# A nanobody against a Cryobacterium oxidoreductase

The target is an NAD(P)-dependent oxidoreductase from an unclassified Cryobacterium, possibly one domain of the enzyme. The binder is a 120-residue nanobody.

Target sequence: MNVGVIAAGRIGRAVLRRLAPFDVHLHYTDKNRLSPEIERELGLTVHPDAASLVRAVDVVSIHAPLHPQTHHLFDDALISSMKRGSYIVNTARAEITDRDAIVRALKSAQIAGYAGDVWYP

Starting nanobody: QVQLVESGGGLVQAGGSLRLSCAASGSTSSIDFMGWYRQAPGKQREVVATSASDGKTKYADSVKGRFTISRDNDKNTVDLQMNNLKPEDTADYYCRATKLLIGYGREDYWGQGTQVTVSS

The site combines helical target residues, including A51, R55, A77, L78 and S81, with strand residues I6 and T29 and the loops around K31, P48 and A64–D75. Numbering is sequential along each chain and follows no antibody scheme.

All structures and effects described here are computed, and none rests on measurement. Each variant is compared with the parent sequence, the best design up to that point.

## F33Y

Placing F33Y in the starting design leaves predicted binding about where it was. In CDR1, F33 packs against target A77 and L78. Tyrosine keeps both contacts and also packs against and hydrogen bonds to target S81, to no evident advantage. F33 stays.

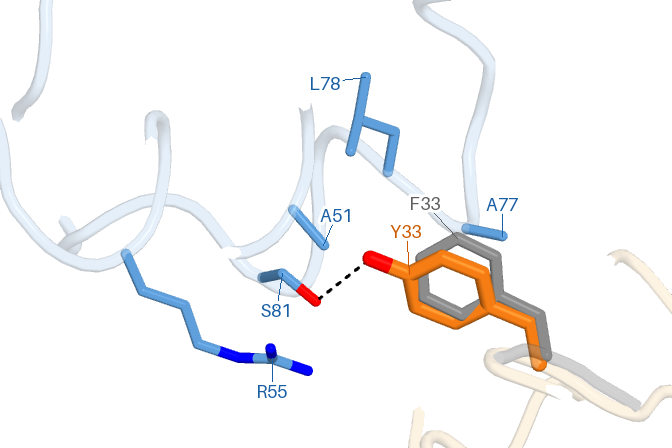
F33Y beside target A77, L78 and S81, with the old side chain gray, the new one orange and target residues blue. Only one of the repeated predictions is pictured each time, with dashes for its possible hydrogen bonds; the discussion ignores those that don't recur across predictions.

## R106L

With R106L, predicted binding weakens sharply. R106 in CDR3 forms a salt bridge with target D75, packs against L73 and hydrogen bonds to the backbone of Q69, H72 and L73. Leucine has neither charge nor side-chain donors, which probably explains the loss, although the variant yields no reliable pose to inspect. R106 stays.

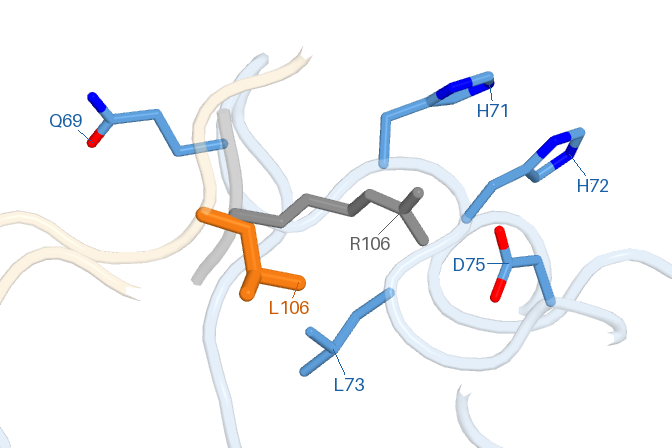
R106L laid onto the parent's pose, near target Q69, H72, L73 and D75.

## L101I

Modelled binding after L101I is weaker. Both side chains at this CDR3 position pack against target Q69, and the variant even gains a salt bridge from binder D32 to target R55. The contacts do not explain the decline; isoleucine's branch near the backbone may suit the loop poorly. L101 is retained.

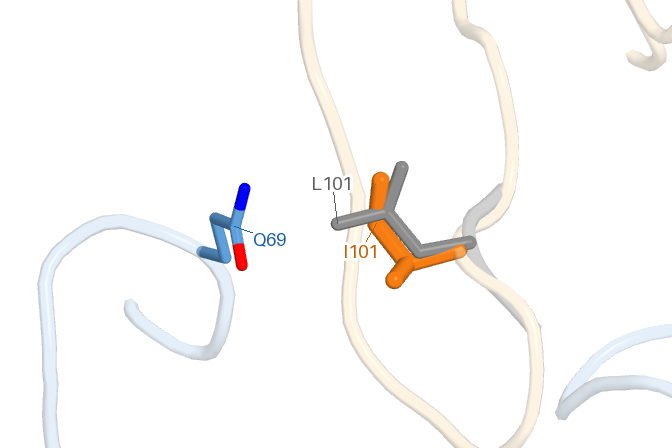
L101I next to target Q69.

## K56R

The predicted outcome of K56R for target engagement is essentially no change. K56 in CDR2 only grazes target S80, S81 and M82. Arginine packs against S81 and hydrogen bonds to its backbone, but this peripheral contact seems to add little. The mutation is not kept.

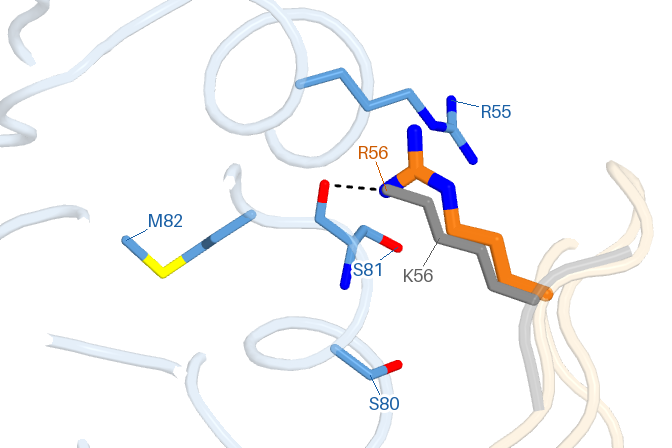
K56R near target S80, S81 and M82.

## Y104N

The binder with Y104N is predicted to underperform the parent sequence. Y104 in CDR3 lies against target I6, A7, D30, K31, A64, P65 and T70. The smaller, polar asparagine reaches only I6 and A64, while binder G103 gains a backbone hydrogen bond to target A50. Lost packing may contribute without being the whole explanation. Y104 stays.

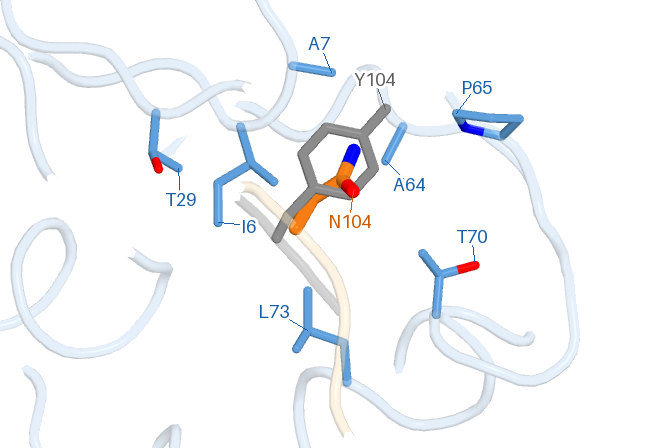
Y104N among target I6, A7, A64, P65 and T70.

## L101P

Introducing L101P shifts predicted binding unfavorably, by a large margin. Leucine's packing against target Q69 gives way to glancing contact with P48, D49 and Q69. Binder D32 again pairs with target R55, and binder E107 packs against Q69, without rescuing the variant. Proline restricts the backbone, so it may, like isoleucine, disturb the loop's shape. L101 remains.

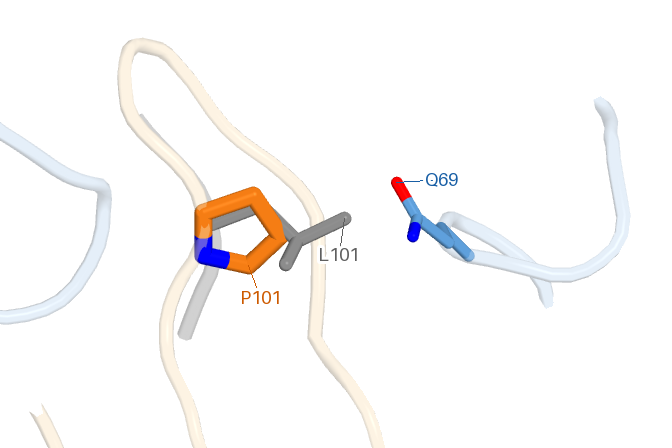
L101P next to target Q69.

## L100M

With L100M, predicted binding improves. Methionine at this CDR3 position packs against target D49 and A51, as leucine does. Elsewhere, binder F33 gains contact with target A51 and S81, and binder D32 trades its proximity to the like-charged target D49 for a salt bridge with R55.

That bridge also appears in both weaker L101 variants, so it cannot be sufficient. More plausibly, the flexible, unbranched methionine lets neighboring residues settle closer to the target. L100M enters the parent sequence.

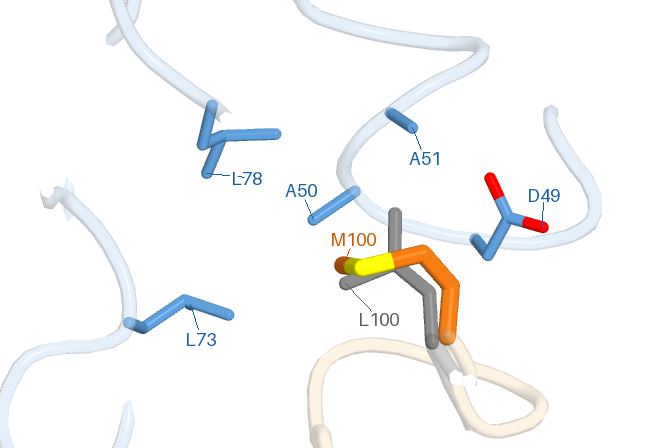
L100M beside target D49, A50 and A51.

## F33L

Computed binding after F33L is much weaker. F33 now spans target A51, A77, L78 and S81, whereas leucine holds only A77. Binder T50 also loses its contact with A77. Since tyrosine is tolerated, this helical patch appears to need the breadth of an aromatic ring. F33 is retained.

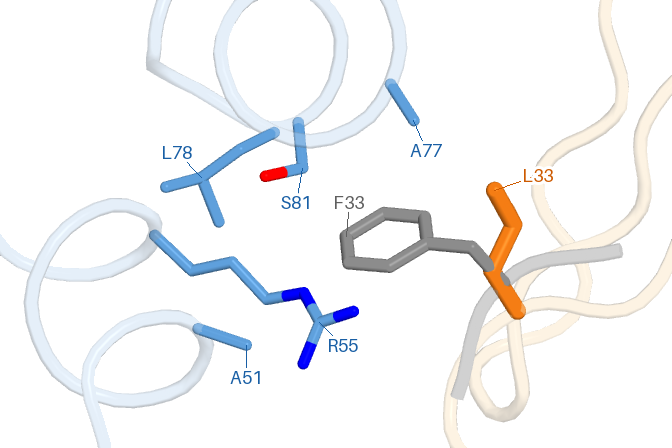
F33L facing target A51, A77, L78 and S81.

## G103M

The predicted outcome of G103M is a large loss of engagement. The backbone of G103, in CDR3, hydrogen bonds to target T29 and to the backbone of P48 and A50. Methionine loses all these bonds and instead packs against target K31, which binder Y104 no longer contacts. A long side chain probably holds the backbone away from its partners. G103 stays.

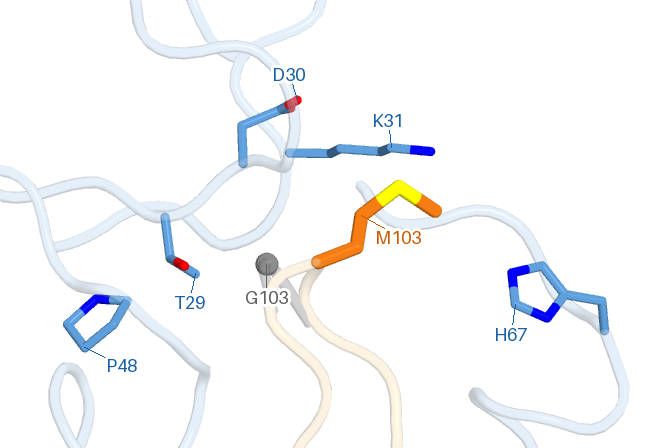
G103M near target T29, K31 and P48.

## G103K

The binder with G103K is expected to fall far short of the parent sequence. Lysine likewise trades glycine's hydrogen bonds for packing against target K31. Binder Y104 and R106 gain packing against target T29 and D75, respectively, but R106 loses its hydrogen bond to L73. The resemblance to neutral methionine suggests that size matters more than charge. Glycine is kept.

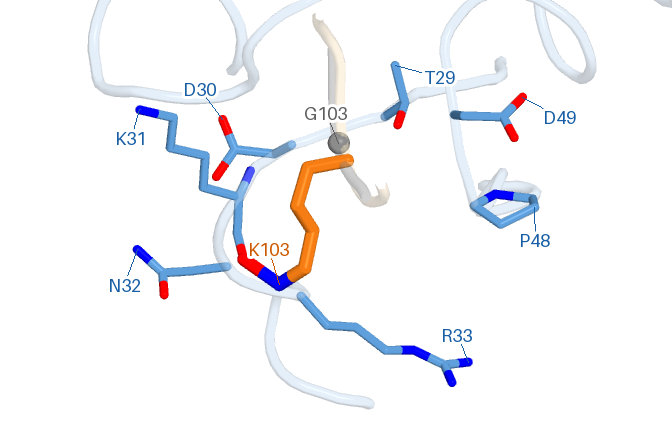
G103K near target T29, K31 and P48.

## Y104E

Y104E leaves modelled binding roughly where it was. Of tyrosine's broad packing, glutamate keeps only target A64 and T70, and it sits near the like-charged D30. Binder G103 also loses its bond to target T29. The contacts do not explain this tolerance, and they caution against blaming the asparagine result on lost packing alone. Y104 remains.

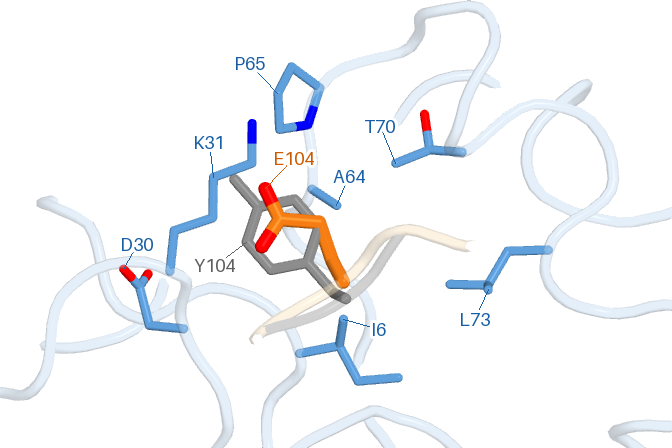
Y104E among target D30, K31, A64 and T70.

## K58F

With K58F, computed binding improves. In CDR2, K58 packs against target S80, whereas phenylalanine packs against D76, leaving binder K56 to contact S80. Hydrogen bonds from binder K56, R106 and E107 to target S81, L73 and Q69, respectively, are lost.

The ring may cover this helical surface better than a charged, flexible lysine, although the contacts alone do not establish why. K58F joins L100M in the parent sequence.

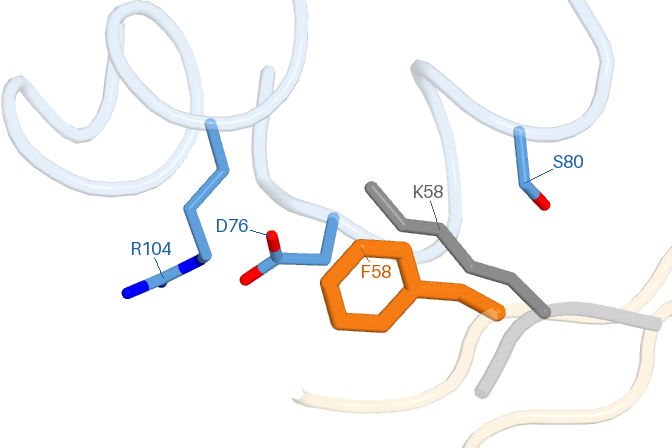
K58F near target D76, S80 and R104.

## D32Q

Predicted binding after D32Q is about the same. In the current parent's model, D32 of CDR1 merely brushes target A51 and no longer pairs with R55. Glutamine hydrogen bonds to R55 without clear benefit, suggesting that this position carries little of the interface. D32 stays.

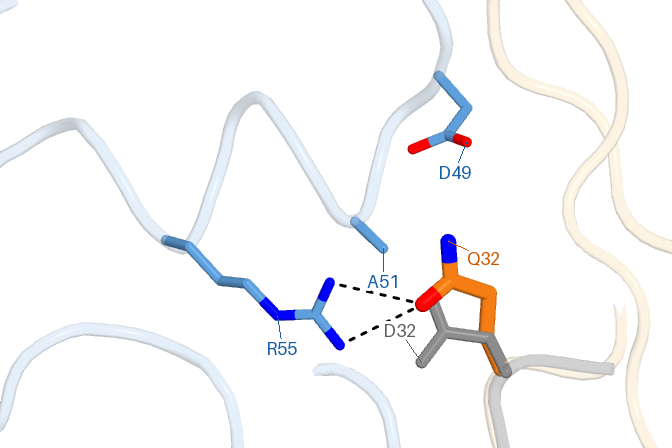
D32Q near target D49, A51 and R55.

## G103A

The modelled outcome of G103A is no appreciable change. Alanine preserves the backbone hydrogen bonds to target T29 and P48, regains one to A50, and packs against D30 and K31, while binder Y104 loses contact with D30. A methyl group apparently fits where methionine and lysine do not. With no clear gain, G103 is retained.

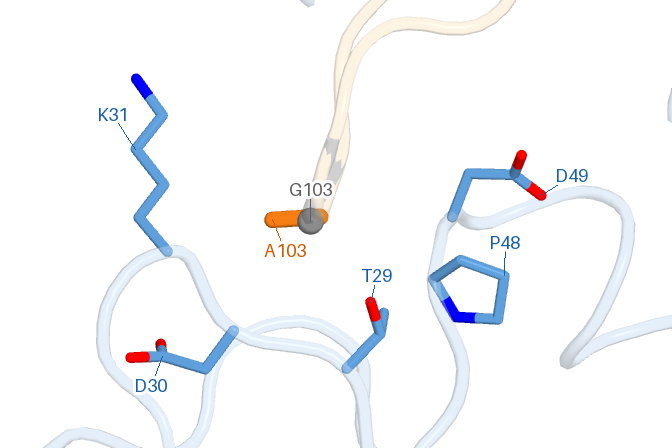
G103A beside target T29, D30, K31 and P48.

## D54E

The binder with D54E is predicted to roughly match the parent sequence. Either acid at this CDR2 position packs against target R55 and forms a salt bridge with it. The longer glutamate adds a hydrogen bond to target S81, which seems to bring as little as those from Y33 and R56. D54 stays.

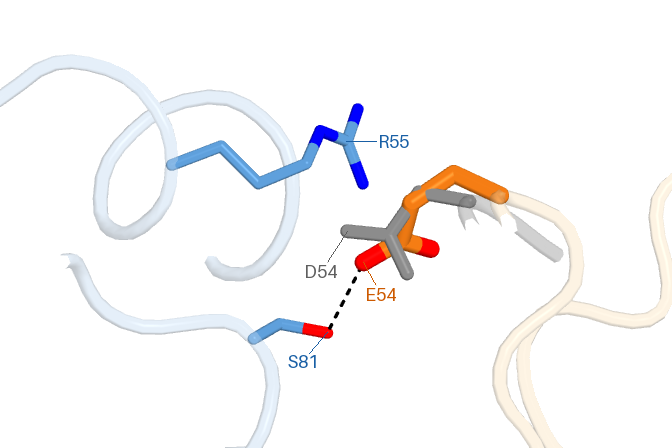
D54E near target R55 and S81.

## I102Y

Placing I102Y in the parent sequence leaves expected binding about unchanged. I102 in CDR3 makes only marginal contact with target K31 and P48. Tyrosine packs against both, perhaps too superficially to matter. The mutation is not carried forward.

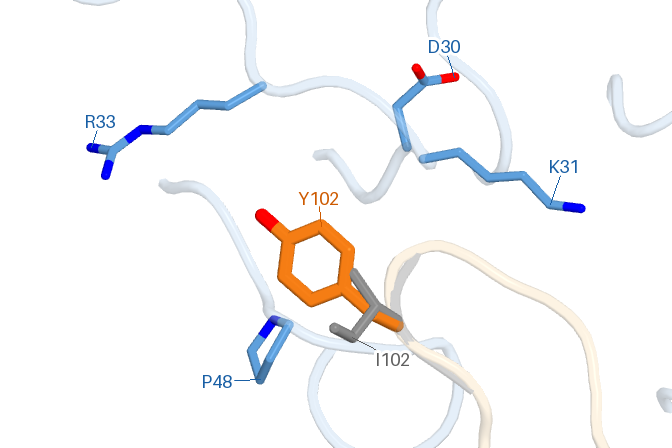
I102Y beside target K31 and P48.

## The resulting design

The best design is K58F/L100M. Its predicted binding is far better than that of the starting nanobody, and its interface is modelled with confidence.

Final sequence: QVQLVESGGGLVQAGGSLRLSCAASGSTSSIDFMGWYRQAPGKQREVVATSASDGKTFYADSVKGRFTISRDNDKNTVDLQMNNLKPEDTADYYCRATKMLIGYGREDYWGQGTQVTVSS

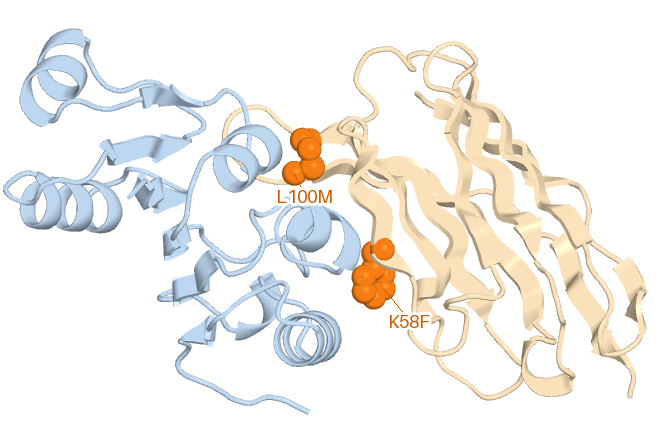
The final complex, with the target pale blue, the binder pale orange and the side chains changed by K58F/L100M as orange spheres.

## What the target wants from a binder

The predictions favor an aromatic ring at binder position 33, covering target A51, A77, L78 and S81, and arginine at binder 106, pairing with target D75 and bonding to the nearby backbone. Leucine is strongly disfavored at both. Binder 103 should be glycine or alanine, leaving its backbone free to reach target T29 and P48; long side chains should be avoided there.

The predicted gains come from methionine at binder 100, against target D49, and phenylalanine at binder 58, against target D76. Binder 101 favors leucine over isoleucine and especially proline. Tyrosine at 104 packs broadly and glutamate does about as well, but asparagine is disfavored.

Salt bridges from binder D54 to target R55 and from binder R96 to target D75 persist in the final model, although no variant tests their removal. Extra hydrogen bonds to target S81 or R55, and extra packing from binder 102, bring no clear predicted gain.